The starting design was a 71-residue minibinder of two helices, which lay across the strands and loops of LPS-assembly protein LptD from Chitinophagaceae.

Target sequence, possibly a single domain of the protein: MNVNGSFNLTPKWKFSGSASVDVKKMDIQYMTFSVNRDLHCWQLAINVIPIGFTRSFNFTVSPKAGILQDLRINRTRFFTGY

Starting design: SMRERVVQALEELEETIIEGLEAIMEAGEKKSGNSASEIFSAIIEALKKIDVKFERLDSLSEELLAEEANN

Predicted starting complex, target first:
């Protein structure tokens, strides 16, 4: 069974995610989620796969102003065993 | 300088994001206590800490841009 959703966790945070659930085993087989936060000078995007073969995260901290563009950060980390 | 303060705040935010995401990944790894609620709780905890640092970064950046505009 697949579950998907998109909502604001708070007025300031946008959350979207999906999960695959094996109802016979009562087990979560796959899950992914994204969170986004937008301010005046910066935007933050986070993407996470916390379980499964492709366990990983990525986040991007992006400035909106041109003089700050060289400060942009993008990080990705994988946690796969095999 | 103000730019150095922005850079330091960005570095602190980065550390806080990584710490929060590592906690989320750890919650996802624990199968014996595995539940969506553990992962969701880790997300909420991480976002609270990240939000504090992110707002500080944004506030310092607004000050920097205001100084540039006044010169």
């Amino acid at each position: 069974m697949n579950v998907n959703g998109s909502f604001n966790l708070t007025p300031k945070w946008k959350f979207s995610g999906s999960a695959s659930v094996d109802v016979k085993k009562m087990d979560i087989q796959y899950m992914t989620f994204s969170v986004n936060r937008d301010l005046h000078c910066w935007q933050l995007a986070i993407n996470v796969i916390p379980i499964g073969f492709t366990r990983s995260f990525n986040f991007t901290v992006s400035p909106k102003a041109g003089i700050l563009q060289d400060l942009r950060i993008n990080r990705t980390r994988f946690f796969t065993g095999y | 300088s103000m730019r150095e303060r922005v850079v330091q705040a960005l570095e602190e935010l980065e550390e806080t994001i990584i710490e929060g995401l590592e906690a989320i990944m750890e919650a996802g790894e624990k199968k014996s206590g595995n539940s969506a609620s553990e992962i969701f709780s880790a997300i909420i905890e991480a976002l609270k800490k990240i939000d504090v640092k992110f707002e500080r970064l944004d506030s310092l950046s607004e000050e920097l841009l205001a100084e540039e505009a006044n010169n």

The binder's first helix laid L10, I17, L21 and M25 along a hydrophobic surface that included target W42, F57 and F59. Its second helix ran past target L9 and W13 to the loop around target H40, where binder D58 hydrogen-bonded to the backbone. Nothing was measured in a lab; every structure and every effect was computed. Each mutant was built on and compared with the template, meaning the best design so far.

Given E22D+D58Y, the binder was predicted to bind the target worse. Binder D22 kept the salt bridge to target R77. Y58 still rested against target L39, H40 and C41, but lost the aspartate's hydrogen bonds to the backbone of target H40, C41 and W42. A small carboxylate can gather several backbone NH groups as a tyrosine ring cannot, which may explain the setback.

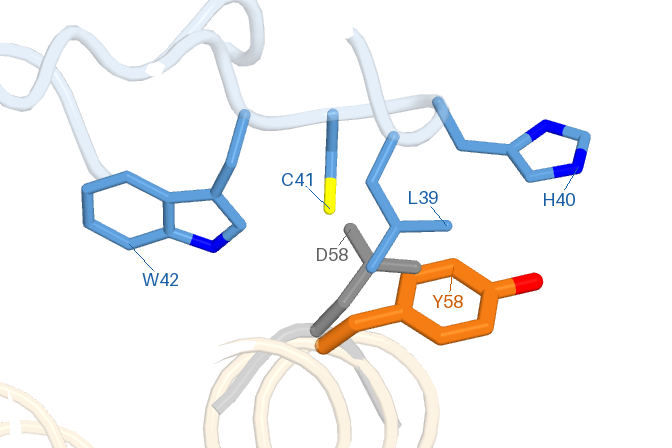
D58Y beside target L39, H40, C41 and W42, with the old side chain gray, the new one orange and the target's residues blue. In every panel, a dashed line is a polar contact in that particular model; some don't hold up in repeat predictions, and the text doesn't count them.

The L13I+F54Y+E62T mutant was expected to bind on par with the template, so it was not kept. Binder Y54 added hydrogen bonds to the backbone of target R37, W42, Q43 and L44. Meanwhile I13 let go of target V61, and T62 lost the hydrogen bond to target H40. Gains and losses may have cancelled.

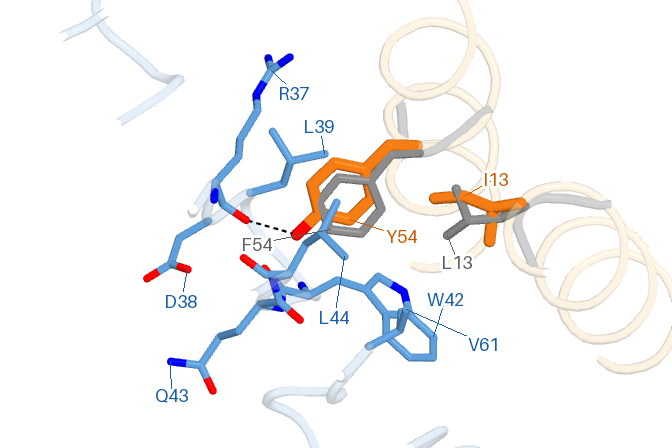
F54Y and L13I with target R37, L39, W42, Q43, L44 and V61.

With R3Y+E62A, predicted binding was untouched, and the template stayed. Binder position 3 traded a salt bridge to target D70 and a hydrogen bond to the I67 backbone for contact with target L71, while A62 no longer reached target H40. These polar contacts near the binder's ends appeared dispensable.

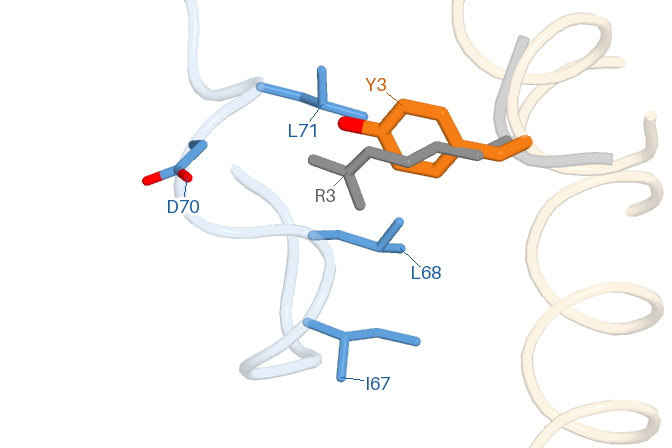
R3Y with target I67, L68, D70 and L71.

G28D+E68N seemed to diminish modelled affinity. Binder G28, late in the first helix, had only grazed target P50 and I51, whereas D28 formed a salt bridge with target R55. N68 stayed against target I67. However, binder L21, I24 and M25 lost contact with target F59, F33 and F57, respectively, suggesting that the new charge pair came at the expense of hydrophobic packing.

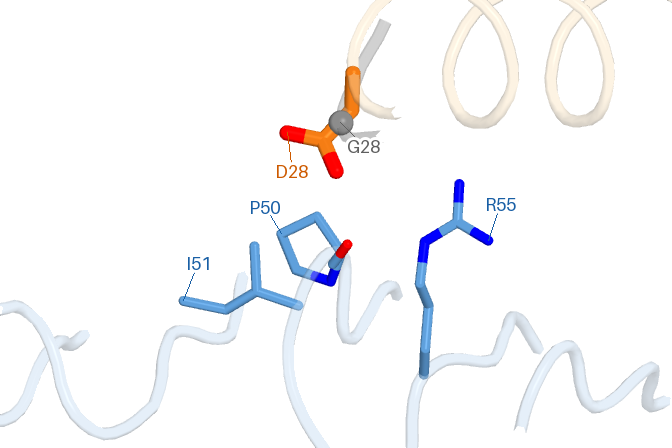
G28D with target P50, I51 and R55.

A binder given E14Q+I17F+L47Y was expected to hold the target less well. Neutral Q14 lost the salt bridge to target R75. Binder F17 shifted from target L44 to I46, which binder L21 ceased to touch, so the ring may have crowded its neighbour. On the second helix, Y47 left target V35 and spread over L9, T10, W13 and F15, without rescuing the combination.

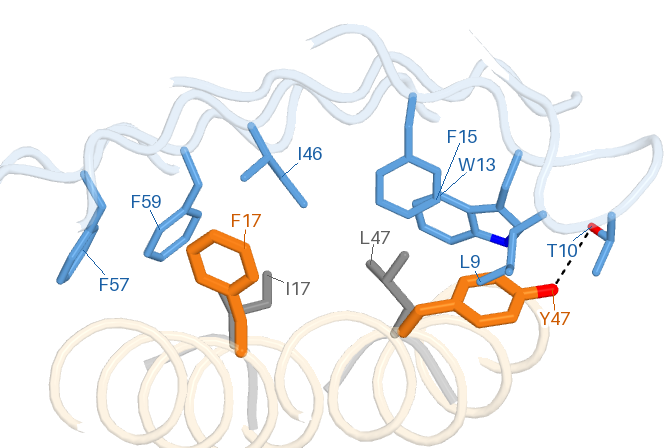
I17F and L47Y with target L9, T10, W13, F15, I46 and F59.

The E22D+M25F+D58Y mutant showed weaker computed binding than the template. Binder Y58 again forfeited the hydrogen bonds to the target loop, and this time D22 lost target R77. F25 kept methionine's neighbours and added target V48, but its backbone hydrogen bond to target R55 disappeared. Any of these losses could have contributed.

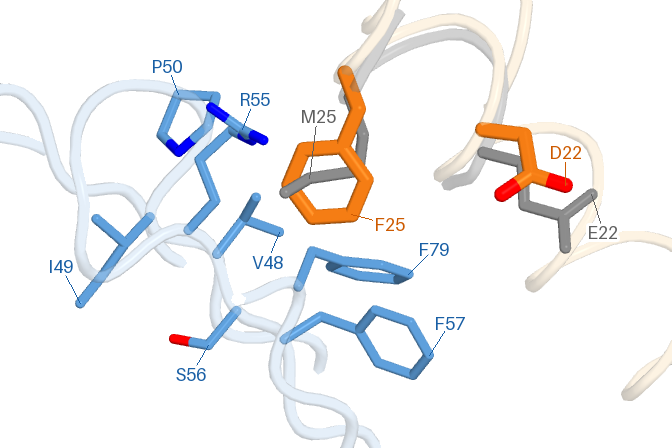
M25F and E22D with target V48, P50, R55, S56, F57 and F79.

With E55L+L57M+D58P, binding was predicted to be compromised. Binder L55 exchanged salt bridges to target K12 and R37 for contact with L39, and M57 stayed on target W42, adding a backbone hydrogen bond. P58 touched only target L39. Proline cannot replace the aspartate's hydrogen bonds and tends to distort a helix; the first helix also shed some contacts.

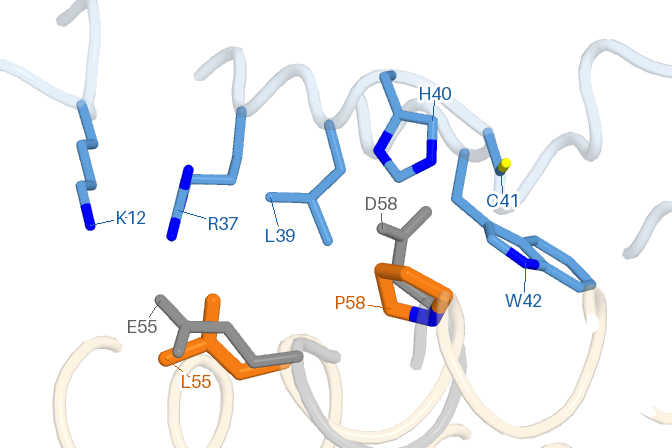
D58P and E55L with target K12, R37, L39, H40, C41 and W42.

E22F+E29D appeared to leave computed affinity intact and was not carried forward. Binder F22 gave up the salt bridge to target R77 to lie against target F57 and F79, while D29 settled against target R55. Aromatic packing was perhaps a fair exchange for the charge pair.

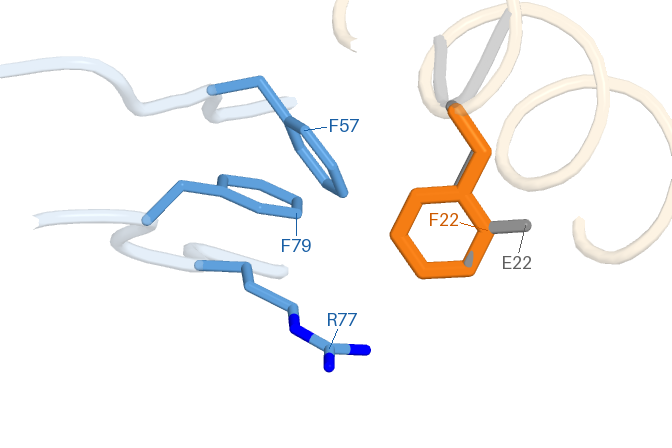
E22F with target F57, R77 and F79.

Given R3V+E29D+D58Y, the binder was modelled as binding worse. Its V3 lost the hold on target I67 and D70, D29 merely brushed target R55, and Y58 once more lacked the backbone hydrogen bonds. Since E29D and the loss of R3 had each been tolerated in other combinations, D58Y was the likeliest cause.

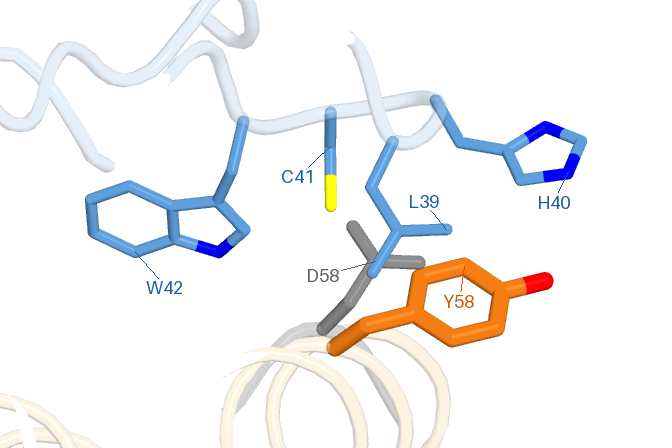
D58Y with target L39, H40, C41 and W42.

The I18L+M25S+A36I mutant was expected to bind more weakly than the template. Binder L18 added contact with target F57, and I36 sat more firmly on target I28 and M31. S25 hydrogen-bonded to target R55 but no longer reached P50, S56 or F57. Serine was probably too small and polar for the patch that methionine had covered.

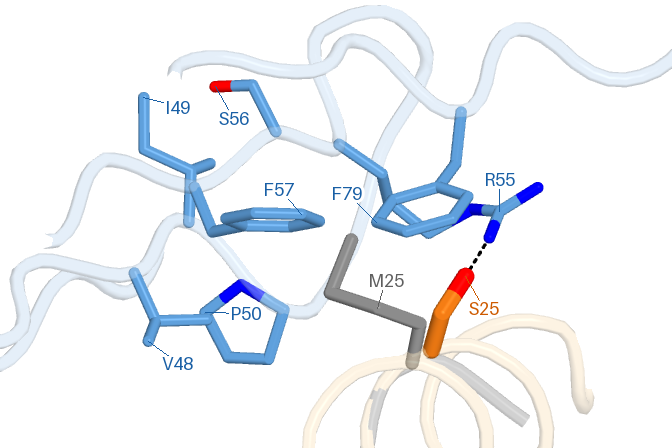
M25S with target P50, R55, S56, F57 and F79.

With V7I+I24M+L57F, predicted binding suffered. Each swapped residue kept its partner: I7 met target L71, M24 met target F33 and now V48 too, and binder F57 met target W42. Yet binder L10 lost target W42, and L21 lost target F59. The larger side chains may have displaced neighbours that already fitted well.

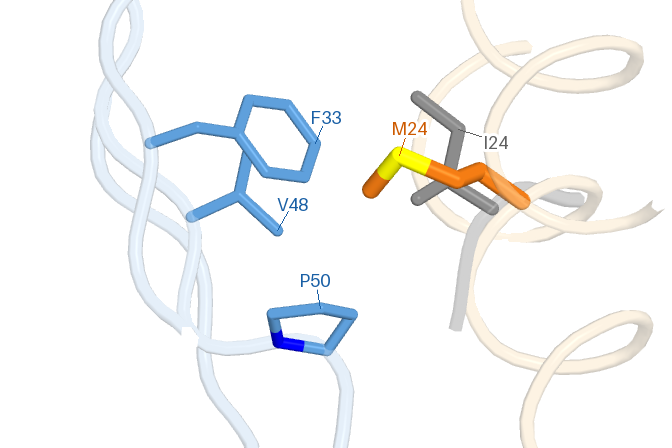
I24M with target F33, V48 and P50.

Given G33L+L47Q, the binder was predicted to bind better, and this mutant became the template. At the start of the second helix, where glycine had made no lasting contact, L33 reached target M26. Binder Q47 stayed on target W13 and exchanged V35 for L9. Extending the hydrophobic interface was a plausible benefit, although neither swap was tested alone.

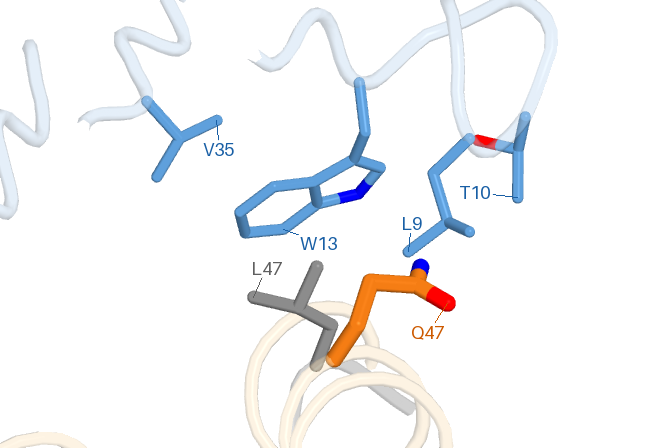
L47Q with target L9, T10, W13 and V35.

The E14M+I44L+D58E mutant matched the new template in computed binding and was set aside. Binder M14 lost the salt bridge to target R75 but still lay on F59 and I73, and binder L44 picked up target L9. E58 retained hydrogen bonds to the backbone of target H40 and C41, though not W42, supporting the idea that this loop favored a carboxylate.

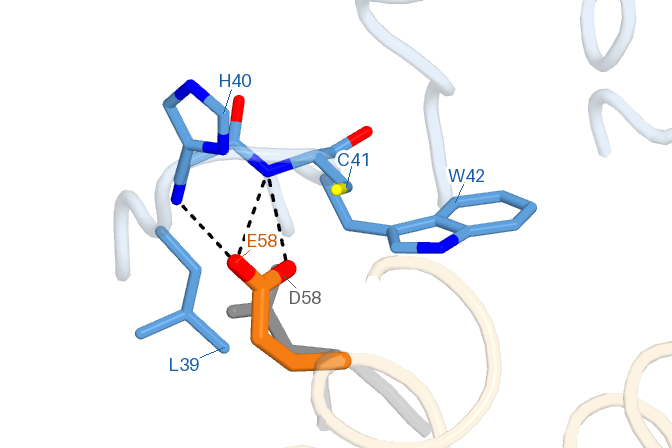
D58E with target L39, H40, C41 and W42.

V7E+D51Y seemed to leave predicted affinity unchanged, so the template stood. Binder E7 still touched target L71. Y51 stayed against target W13 but lost both the hydrogen bond to it and the salt bridge to target R37. This aspartate apparently mattered less than the one at binder position 58.

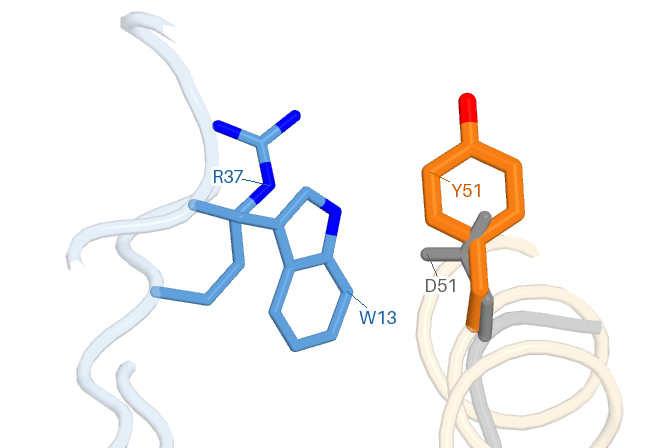
D51Y with target W13 and R37.

With F54L+E55K+L64F, modelled binding improved, and all three swaps entered the template. Binder L64 had only skimmed target L68, whereas F64 pressed against both I67 and L68 on a target helix. L54 kept target R37, L39 and L44 but lost W42 and Q43. K55 gave up the salt bridges to target K12 and R37 and put a positive charge near the latter. The new ring may have outweighed these apparent costs, but the contacts did not settle it.

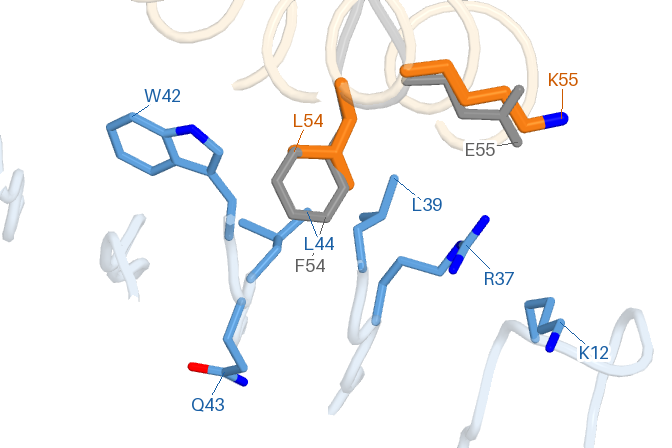
F54L and E55K with target K12, R37, L39, W42, Q43 and L44.

I17L+M25E+S35L appeared to lower computed affinity. Binder L17 gained target L44 and I46, and L35 settled on target I28 and I51. E25 formed a salt bridge with target R55 but withdrew from I49, P50, S56 and F57, while binder L33 lost target M26. As with serine, a polar bond from position 25 seemed a poor substitute for methionine's broad packing.

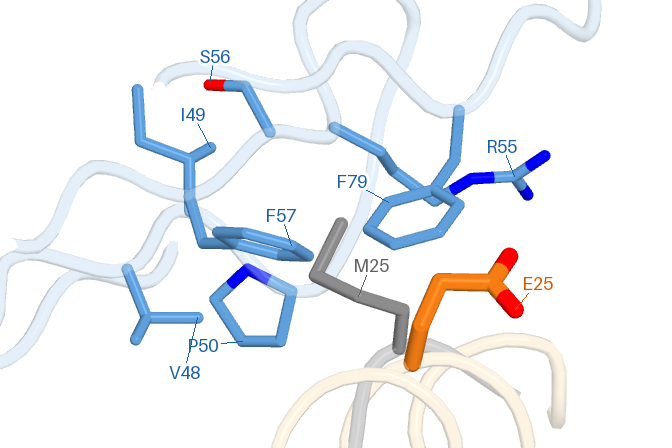
M25E with target I49, P50, R55, S56, F57 and F79.

Given I24L+E62F, the binder was expected to bind worse, and the swaps were dropped. Its L24 kept target F33 and added P50, while neighbouring M25 lost target I49. F62 stayed on target H40 and C41 without the hydrogen bond to H40. Losing that bond had been tolerated before, so side-chain shape was the likelier problem, though the contacts gave no clear answer.

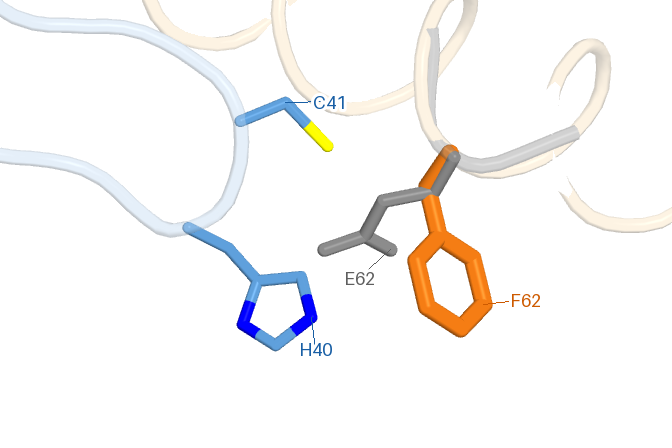
E62F with target H40 and C41.

The best design overall carried G33L+L47Q+F54L+E55K+L64F. It was predicted to bind better than the start, and its interface was modelled with confidence.

Final design: SMRERVVQALEELEETIIEGLEAIMEAGEKKSLNSASEIFSAIIEAQKKIDVKLKRLDSLSEEFLAEEANN

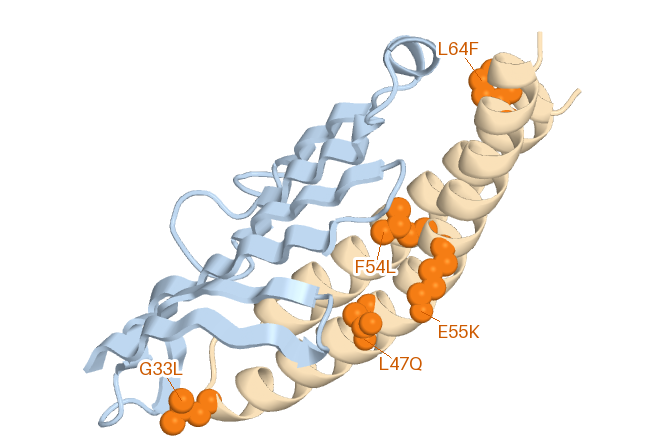
The whole final complex, with the target pale blue, the binder pale orange and the side chains that differ from the start as orange spheres.

Because swaps always came in groups, the preferences at single positions remained inferences. On the first helix, the predictions favored a closely fitted hydrophobic face of L10, I17, L21, I24 and M25, set against target F33, W42, F57 and F59. Position 25 seemed to need a long, flexible, nonpolar side chain, and every mutant that altered 17, 24 or 25 fared worse. On the second helix, they favored a carboxylate at 58 for the backbone around target H40, leucine at 57 against target W42, and added hydrophobic reach from L33 to target M26 and from F64 to target I67 and L68. Binder Q47, L54 and K55 accompanied those gains.

The salt bridges from binder positions 3, 14, 22, 51 and 55 could each be lost in some combination without predicted cost. What the predictions disfavored was tyrosine or proline at 58, a small, charged or aromatic residue at 25, extra bulk where side chains already fitted, and new charge pairs with target R55 that came with a loss of hydrophobic packing.